# Designing a minibinder for a Halorubrum DUF7718 protein

The target was a DUF7718 domain-containing protein from Halorubrum.

Target sequence: MTRQSDFEYVYEADRVGGVVFQIGARADPSTNNPESFAAILFFELADGSRIEVAKVDNAEHDEGEIHLDRFYRETGADIKDFEVPISNLWEAEDHLNEHARTYGQTYLKNHGKGLRDEG

Starting binder sequence: DLDNLSDSQKKRAAARLEYDLRKAIEDGDEDLVRRLRDTAYEFLRRFGSNANLRSATEELRDFLRR

A model of the two together, with the target as the first chain:
């Protein structure tokens, strides 16, 4: 299986509407010792491009606060949600797995017109 | 306990097993490789025919056959 180059591991979360939604995890120093981390729900286009649907990480903030990026939203997709009950990488992955279908379906509803093959 | 894992948690477990195996092989830790391979074969024995886990178990099986 071809690995995503920036993830330590990747696995399928759900299949929705012919789209395979995957979760990738990465961390520094590693996912066995995740001082900082990202877990990303995504899918791939035919050309191999990765499209991120939602992301949980603590790597982009001065204080390292865990937040959820809700890229599936039609408006406010760039607004970070700091009020999530997620305390570590394991919980981040569990959250994305739990919501993969809903987040994926919402992404396709809001943004999928530009991604469909043809009308 | 494997009986209490959801299908999504089982998919993660398979991906973690492959990652841990790759690391153990790279590190030359032959005892850990043997133990992780045994764990991976047990995972496949329990879940290898579960249609909801097919992509995960096929990937792990392909890796182990390498």
């Amino acid at each position: 299986m071809t690995r995503q180059s920036d993830f330590e591991y990747v696995y399928e979360a759900d299949r929705v509407g012919g789209v395979v939604f995957q979760i990738g995890a990465r961390a520094d120093p590693s996912t066995n010792n995740p001082e900082s981390f990202a877990a990303i729900l995504f899918f791939e286009l035919a050309d191999g491009s990765r499209i991120e649907v939602a992301k949980v990480d603590n790597a982009e903030h001065d204080e390292g606060e865990i937040h959820l990026d809700r890229f599936y939203r039609e408006t406010g997709a760039d607004i970070k949600d700091f009020e999530v009950p997620i305390s570590n990488l394991w919980e981040a992955e569990d959250h994305l797995n739990e919501h993969a279908r809903t987040y994926g379906q919402t992404y396709l509803k809001n943004h999928g017109k530009g991604l469909r093959d043809e009308g | 306990d494997l009986d209490n894992l959801s299908d999504s948690q089982k998919k993660r477990a398979a991906a973690r097993l492959e990652y841990d195996l790759r690391k153990a092989i790279e590190d030359g830790d032959e005892d850990l490789v043997r133990r992780l391979r045994d764990t991976a074969y047990e995972f496949l024995r329990r879940f290898g025919s579960n249609a909801n886990l097919r992509s995960a178990t096929e990937e792990l099986r392909d890796f182990l056959r390498r």

Every structure and effect described here came from a prediction model, and real binding may differ.

## The binder's first helix and the target's helical face

The first mutant was R12->Y, in the binder's first helix. R12 lay against the target's Y11, W90 and E93, hydrogen bonded to the W90 backbone and formed a salt bridge with D94. The variant was predicted to bind far less strongly, and the model could not place it reliably. Tyrosine lacks arginine's charge and flexible reach, which probably mattered in a site both aromatic and acidic.

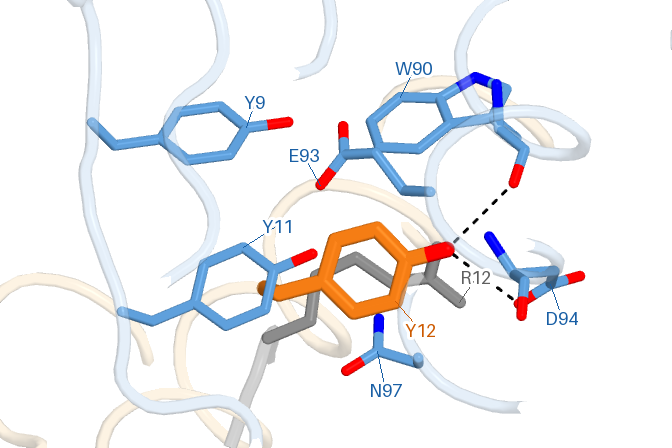
Binder R12->Y near the target's Y11, W90, E93 and D94, with the old side chain gray, the new one orange and target residues blue. Each close-up shows one of several predicted models, with close polar atoms joined by dashes; some don't hold up in repeat predictions, and the text doesn't count them.

Next came S8->G, a turn earlier in the same helix, where serine rested on the target's N97. When this was modeled, the complex was stabilized, and the mutant became the best design so far. Glycine only grazed the target's Y11 and N97. Removing the side chain may have let the helix settle more comfortably against the target.

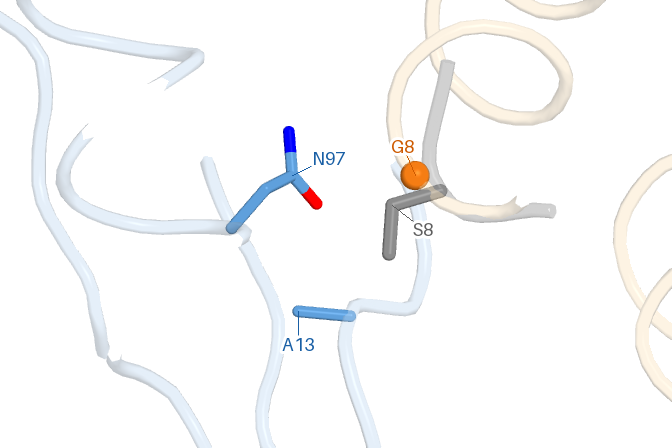
Binder S8->G beside the target's A13 and N97.

G8->N and Y19->H were then made together. G8 had only that light contact, while the binder's Y19 lay on the target's strand residues E8 and Y9 and hydrogen bonded to E8. With this pair, predicted affinity slipped. N8 rested on N97, and H19 hydrogen bonded to E8's side chain and backbone but left Y9. The binder's K11 also lost a hydrogen bond to the target's A13 backbone. Either crowding at position 8 or the lost packing could have been responsible.

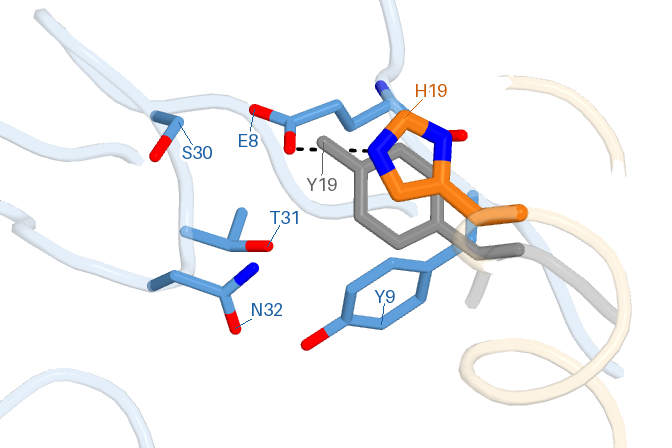
Binder Y19->H near the target's E8, Y9, T31 and N32.

R12->Y was tried again, now with glycine at position 8. The arginine still touched the target's Y11, W90, E93 and D94. In silico, the mutation sharply lowered affinity, and no dependable complex emerged. Extra room a turn away apparently did nothing to help tyrosine stand in for arginine.

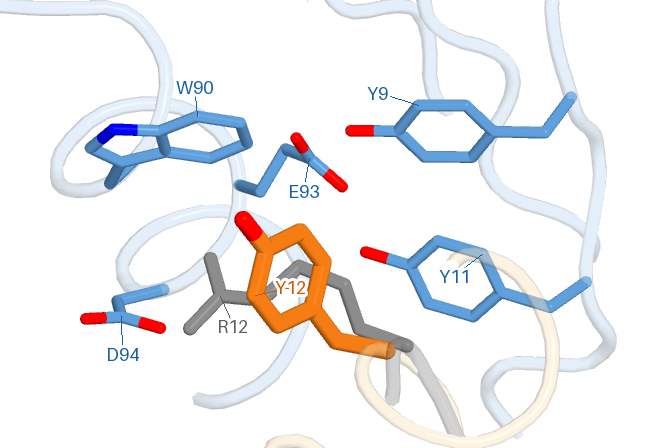
Binder R12->Y laid onto the earlier design's pose, near the target's Y11, W90, E93 and D94.

## The target's strand and the binder's N-terminus

K11->N changed a first-helix lysine that hydrogen bonded to the backbone of the target's A13. Relative to the best design so far, it was likely beneficial for predicted binding, and it was kept. N11 lay against the target's Y11 and hydrogen bonded to the E12 backbone, while the binder's G8 gained a backbone hydrogen bond to N97. A short amide suits exposed strand backbone, and it may have allowed a closer fit than the long lysine.

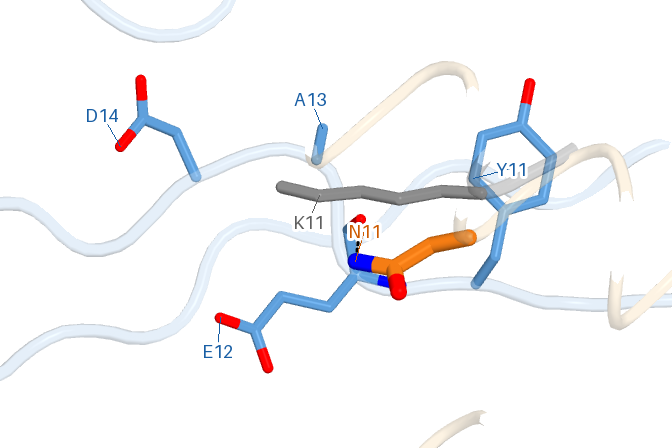
Binder K11->N alongside the target's Y11, E12 and A13.

D1->S and L2->W altered the binder's N-terminal loop, where neither residue made lasting contact with the target. This variant was predicted to bind more strongly, so both mutations were carried forward. The new residues made no lasting contact either. The interface therefore did not explain the gain, and neither mutation could be credited alone.

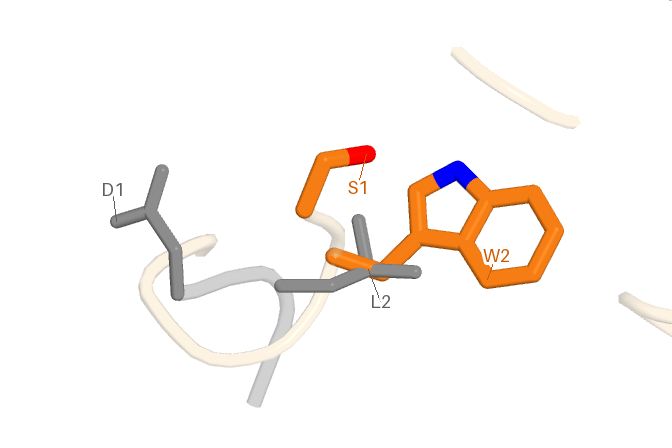
Binder D1->S and L2->W, with the old binder laid onto the new pose and no target residue close enough to draw.

## Along the first helix, between strand and loop

R12->H replaced the arginine that packed on the target's Y11, W90 and E93 and bonded to W90 and D94. When it was modeled, the complex was destabilized. Histidine kept the packing and hydrogen bonded to E93, but lost the W90 backbone bond and the D94 salt bridge. Elsewhere, the binder's R16 gained a hydrogen bond to the target's Y9, and its S55 lost one to E12. Shorter and mostly uncharged, histidine probably could do only part of arginine's job.

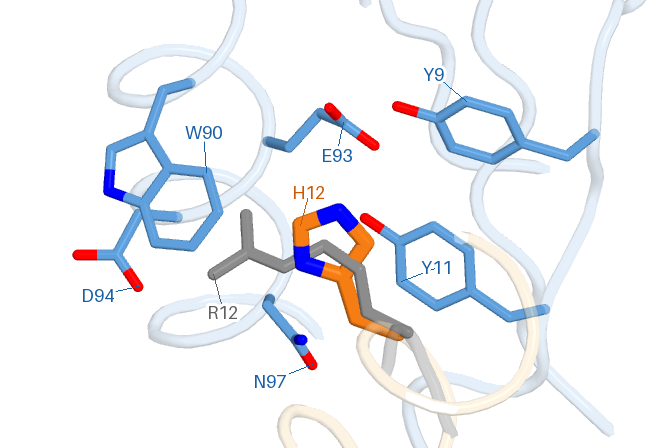
Binder R12->H among the target's Y11, W90, E93 and D94.

The next mutant combined G8->L with Y19->Q. The binder's G8 backbone bonded to the target's N97, while Y19 lay on E8 and Y9 and now hydrogen bonded to both E8 and T31. With these mutations, predicted affinity fell steeply. L8 pressed on A13 and N97 without the backbone bond, and Q19 held only E8, although the binder's R16 gained a bond to Y9. Leucine may have propped the helix away while glutamine weakened its hold farther along.

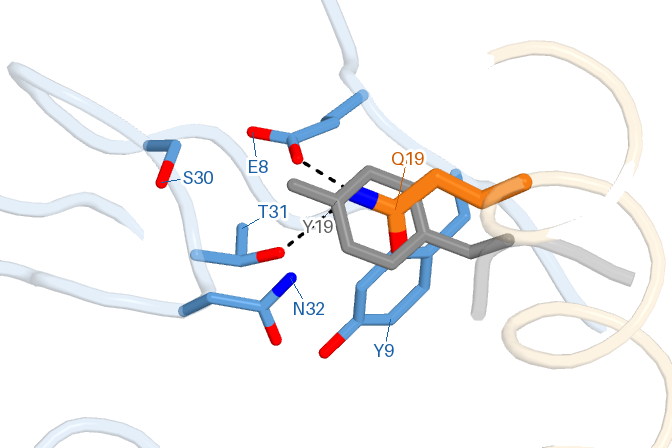
Binder Y19->Q near the target's E8, Y9, T31 and N32.

A15->L and R16->T changed neighbors in the binder's first helix. A15 nestled against the target's Y9 and Y11, and R16 lay on Y9 while hydrogen bonding to loop residues T31 and N32. In silico, the pair greatly lowered affinity and left the binder without a reliable position. Leucine may have been too large for alanine's space, and threonine too short to reach the loop, but the two effects could not be separated.

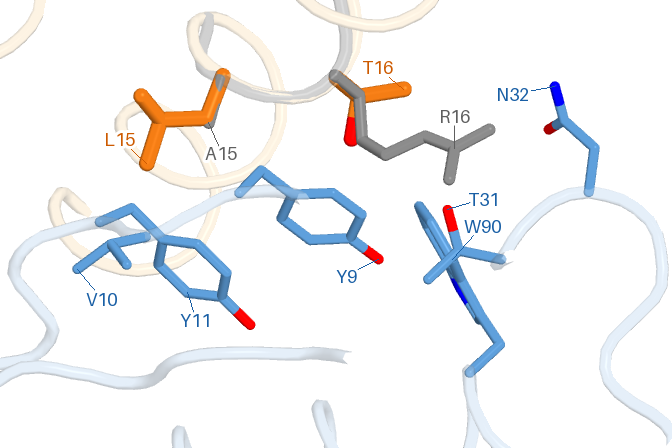
Binder A15->L and R16->T laid onto the earlier design's pose, near the target's Y9, Y11, T31 and N32.

Y19->V replaced the binder tyrosine that covered the target's E8 and Y9 and hydrogen bonded to E8 and T31. It was likely about neutral for predicted binding, and it was not adopted. Valine packed on Y9 alone, and the binder's S55 lost its bond to the target's E12. Tyrosine's hydrogen bonds thus seemed dispensable, provided a nonpolar group still met Y9.

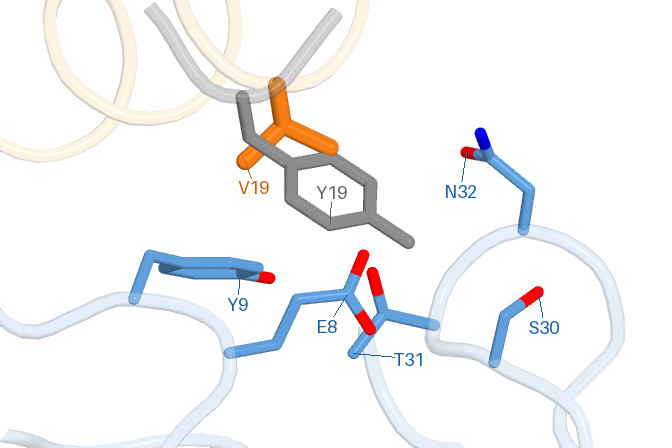
Binder V19 from Y19->V, near the target's E8, Y9 and T31.

Y19->Q was then tested by itself, replacing the same tyrosine contacts with the target's E8, Y9 and T31. This variant was expected to bind less strongly. Glutamine still touched E8 and Y9 and hydrogen bonded to E8, but lost T31. Since valine had managed without that bond, the likelier problem was a polar amide making a poorer partner for the Y9 ring. The loss was smaller than with G8->L included, suggesting that leucine had done damage of its own.

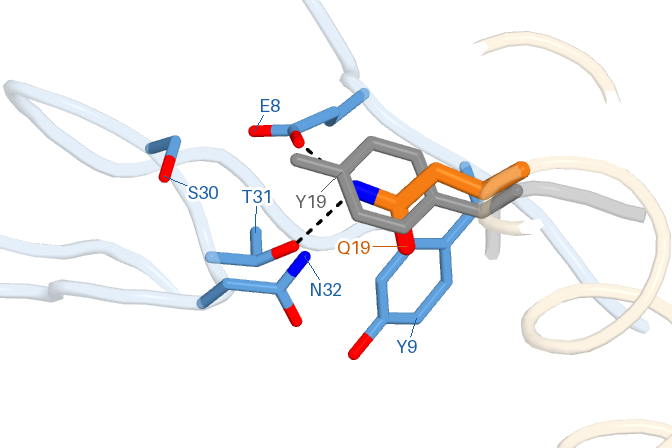
Binder Y19->Q beside the target's E8, Y9 and T31.

R12->L was paired with D20->R. The binder's R12 bridged the target's Y11 and the helix carrying W90 and D94, whereas D20 only brushed N32. When the pair was modeled, the complex was severely destabilized, with no trustworthy arrangement. Leucine can neither form a salt bridge nor donate a side-chain hydrogen bond, making it the likelier cause, though it was not tested alone.

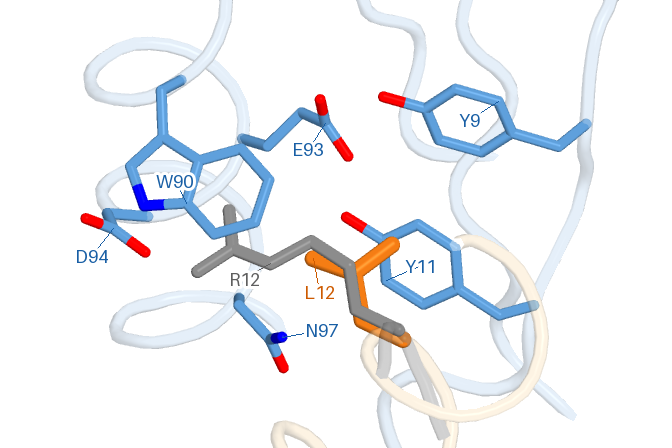
Binder R12->L laid onto the earlier design's pose, near the target's Y11, W90, E93 and D94.

R12->K and R16->E changed the binder arginines that bonded to the target's W90 and D94, and to T31 and N32, respectively. Predicted affinity plunged, and the model found no convincing way to seat the binder. Lysine keeps the charge but lacks arginine's flat, hydrogen-bonding head, while glutamate brings negative charge to an already acidic target. Either could have contributed.

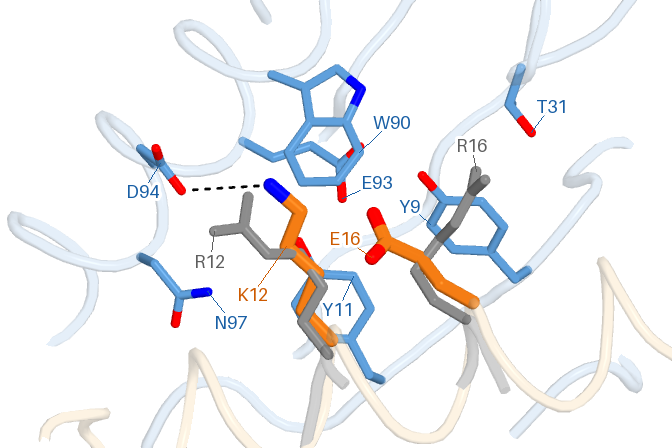
Binder R12->K and R16->E near the target's Y9, T31, W90 and D94.

## Around the target's D94 and N97, and across to the strand

G8->F and Q9->Y put aromatic rings near the start of the binder's first helix. G8 had its backbone bond to the target's N97, and Q9 only skimmed D94 and N97. In silico, the mutations lowered affinity drastically, and the binder's placement became uncertain. Phenylalanine plausibly overfilled the tight space at position 8, although tyrosine's share was unknown.

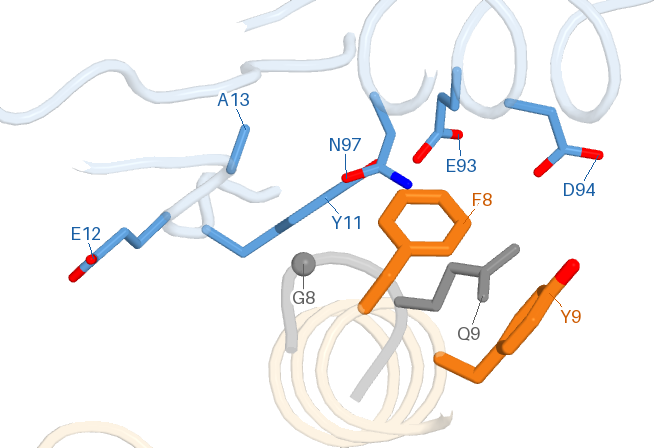
Binder G8->F and Q9->Y near the target's A13, D94 and N97.

Q9->R changed only that binder glutamine, with its faint contact to the target's D94 and N97. Against the best design so far, it was likely neutral for predicted binding and was set aside. Arginine formed a salt bridge with D94 and hydrogen bonded to its backbone. The binder's R16 gained a bond to the target's Y9, while S55 lost its bond to E12. The new bridge may have added little because R12 already paired with D94.

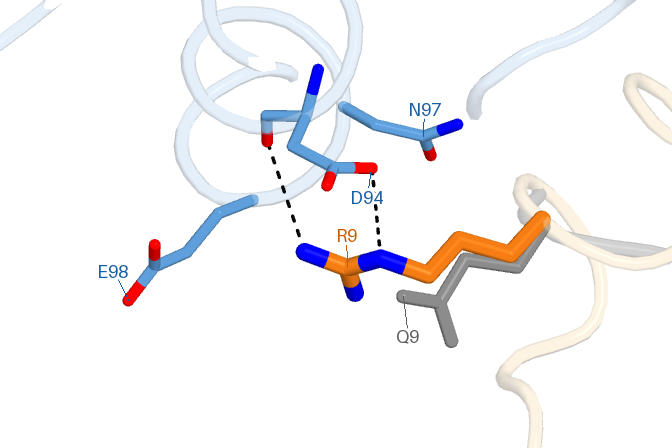
Binder Q9->R beside the target's D94, N97 and E98.

N11->L and R16->E came next. The binder's N11 lay against the target's Y11 and E12 and bonded to the E12 backbone, while R16 touched Y9, T31 and N32. The variant was predicted to bind much less strongly, and no credible complex was found. Leucine could not make asparagine's hydrogen bond, and glutamate could not donate bonds to the loop. Every mutant lacking R16 had fared very badly, but always with a second mutation.

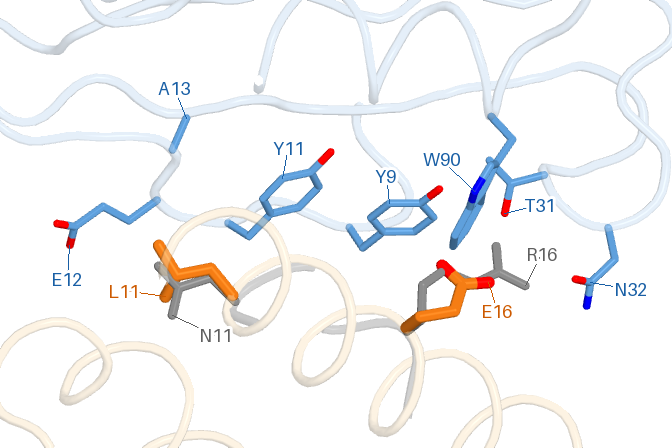
Binder N11->L and R16->E laid onto the earlier design's pose, near the target's Y9, E12, T31 and N32.

Q9->L and D20->R altered two binder residues on the fringe, Q9 grazing the target's D94 and N97, and D20 grazing N32. When they were modeled, the complex was destabilized. L9 rested on N97, R20 still hardly reached N32, and the binder's G8 lost its bond to N97. Leucine may have suited this polar patch poorly, though R20 could also have contributed. The milder loss than with R12->L and D20->R supported blaming L12 for much of that earlier drop.

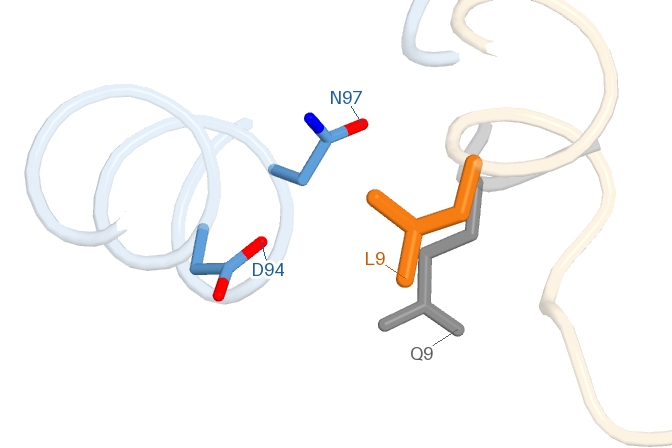
Binder Q9->L beside the target's D94 and N97.

Q9->K was combined with Y19->V. The binder's Q9 lightly touched the target's D94 and N97, and Y19 contacted E8, Y9 and T31. With this pair, predicted affinity climbed, and both mutations were kept. K9 lay along D94 and N97 and formed a salt bridge with E98, while V19 packed on E8 and Y9. The binder's G8 and S55 lost their bonds to N97 and E12. Because Y19->V alone had been neutral, the gain probably came from lysine or the combination. Unlike arginine, lysine engaged E98 instead of sharing R12's partner.

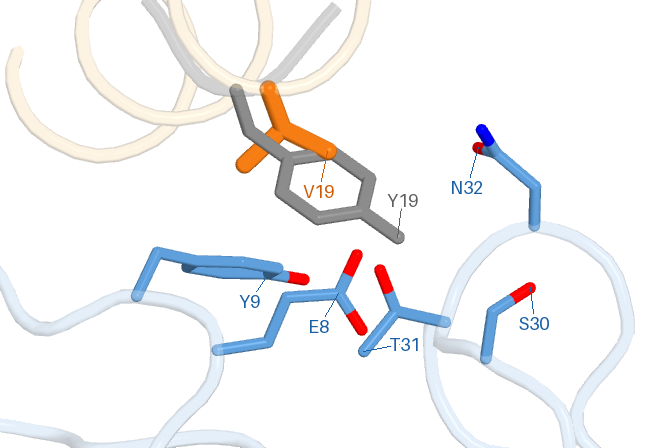
Binder Y19->V near the target's E8, Y9, T31 and N32.

## What this target wants

That mutant was the best design overall, carrying D1->S, L2->W, S8->G, Q9->K, K11->N and Y19->V. It was predicted to bind far better than the starting binder, with a confidently modeled interface.

Final binder sequence: SWDNLSDGKKNRAAARLEVDLRKAIEDGDEDLVRRLRDTAYEFLRRFGSNANLRSATEELRDFLRR

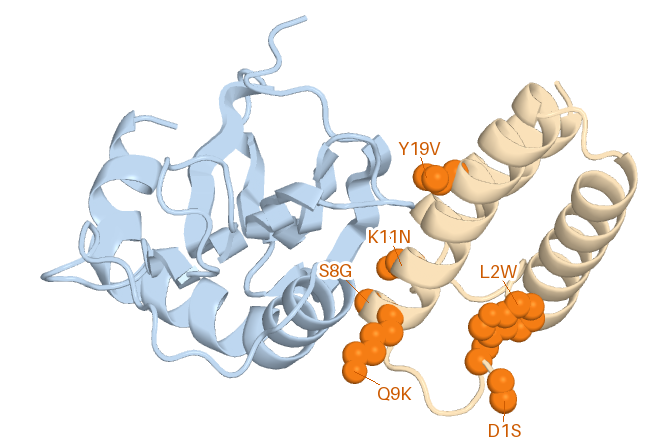
The whole final complex, with the target pale blue, the binder pale orange and side chains that differ from the start as orange spheres.

The predictions favored a binder helix spanning the target's strand, loop and acidic helix. Arginine at binder position 12 was the clearest requirement, packing on the target's Y11 and W90 and pairing with D94. R16, reaching the target's T31 and N32, and the small A15, against Y9 and Y11, also looked worth keeping, though neither was changed alone.

Around that core, the predictions favored glycine at binder position 8, lysine at 9 to reach the target's E98, and asparagine at 11 for the strand backbone. Position 19 accepted tyrosine or valine against the target's Y9. Binder S1 and W2 helped as a pair, for reasons the contacts did not reveal.

The models argued against replacing binder R12, adding bulk at position 8, or putting glutamine at 19. Mutants with glutamate at 16, or leucine at 9, 11 or 15, also fared poorly, though each carried a second mutation.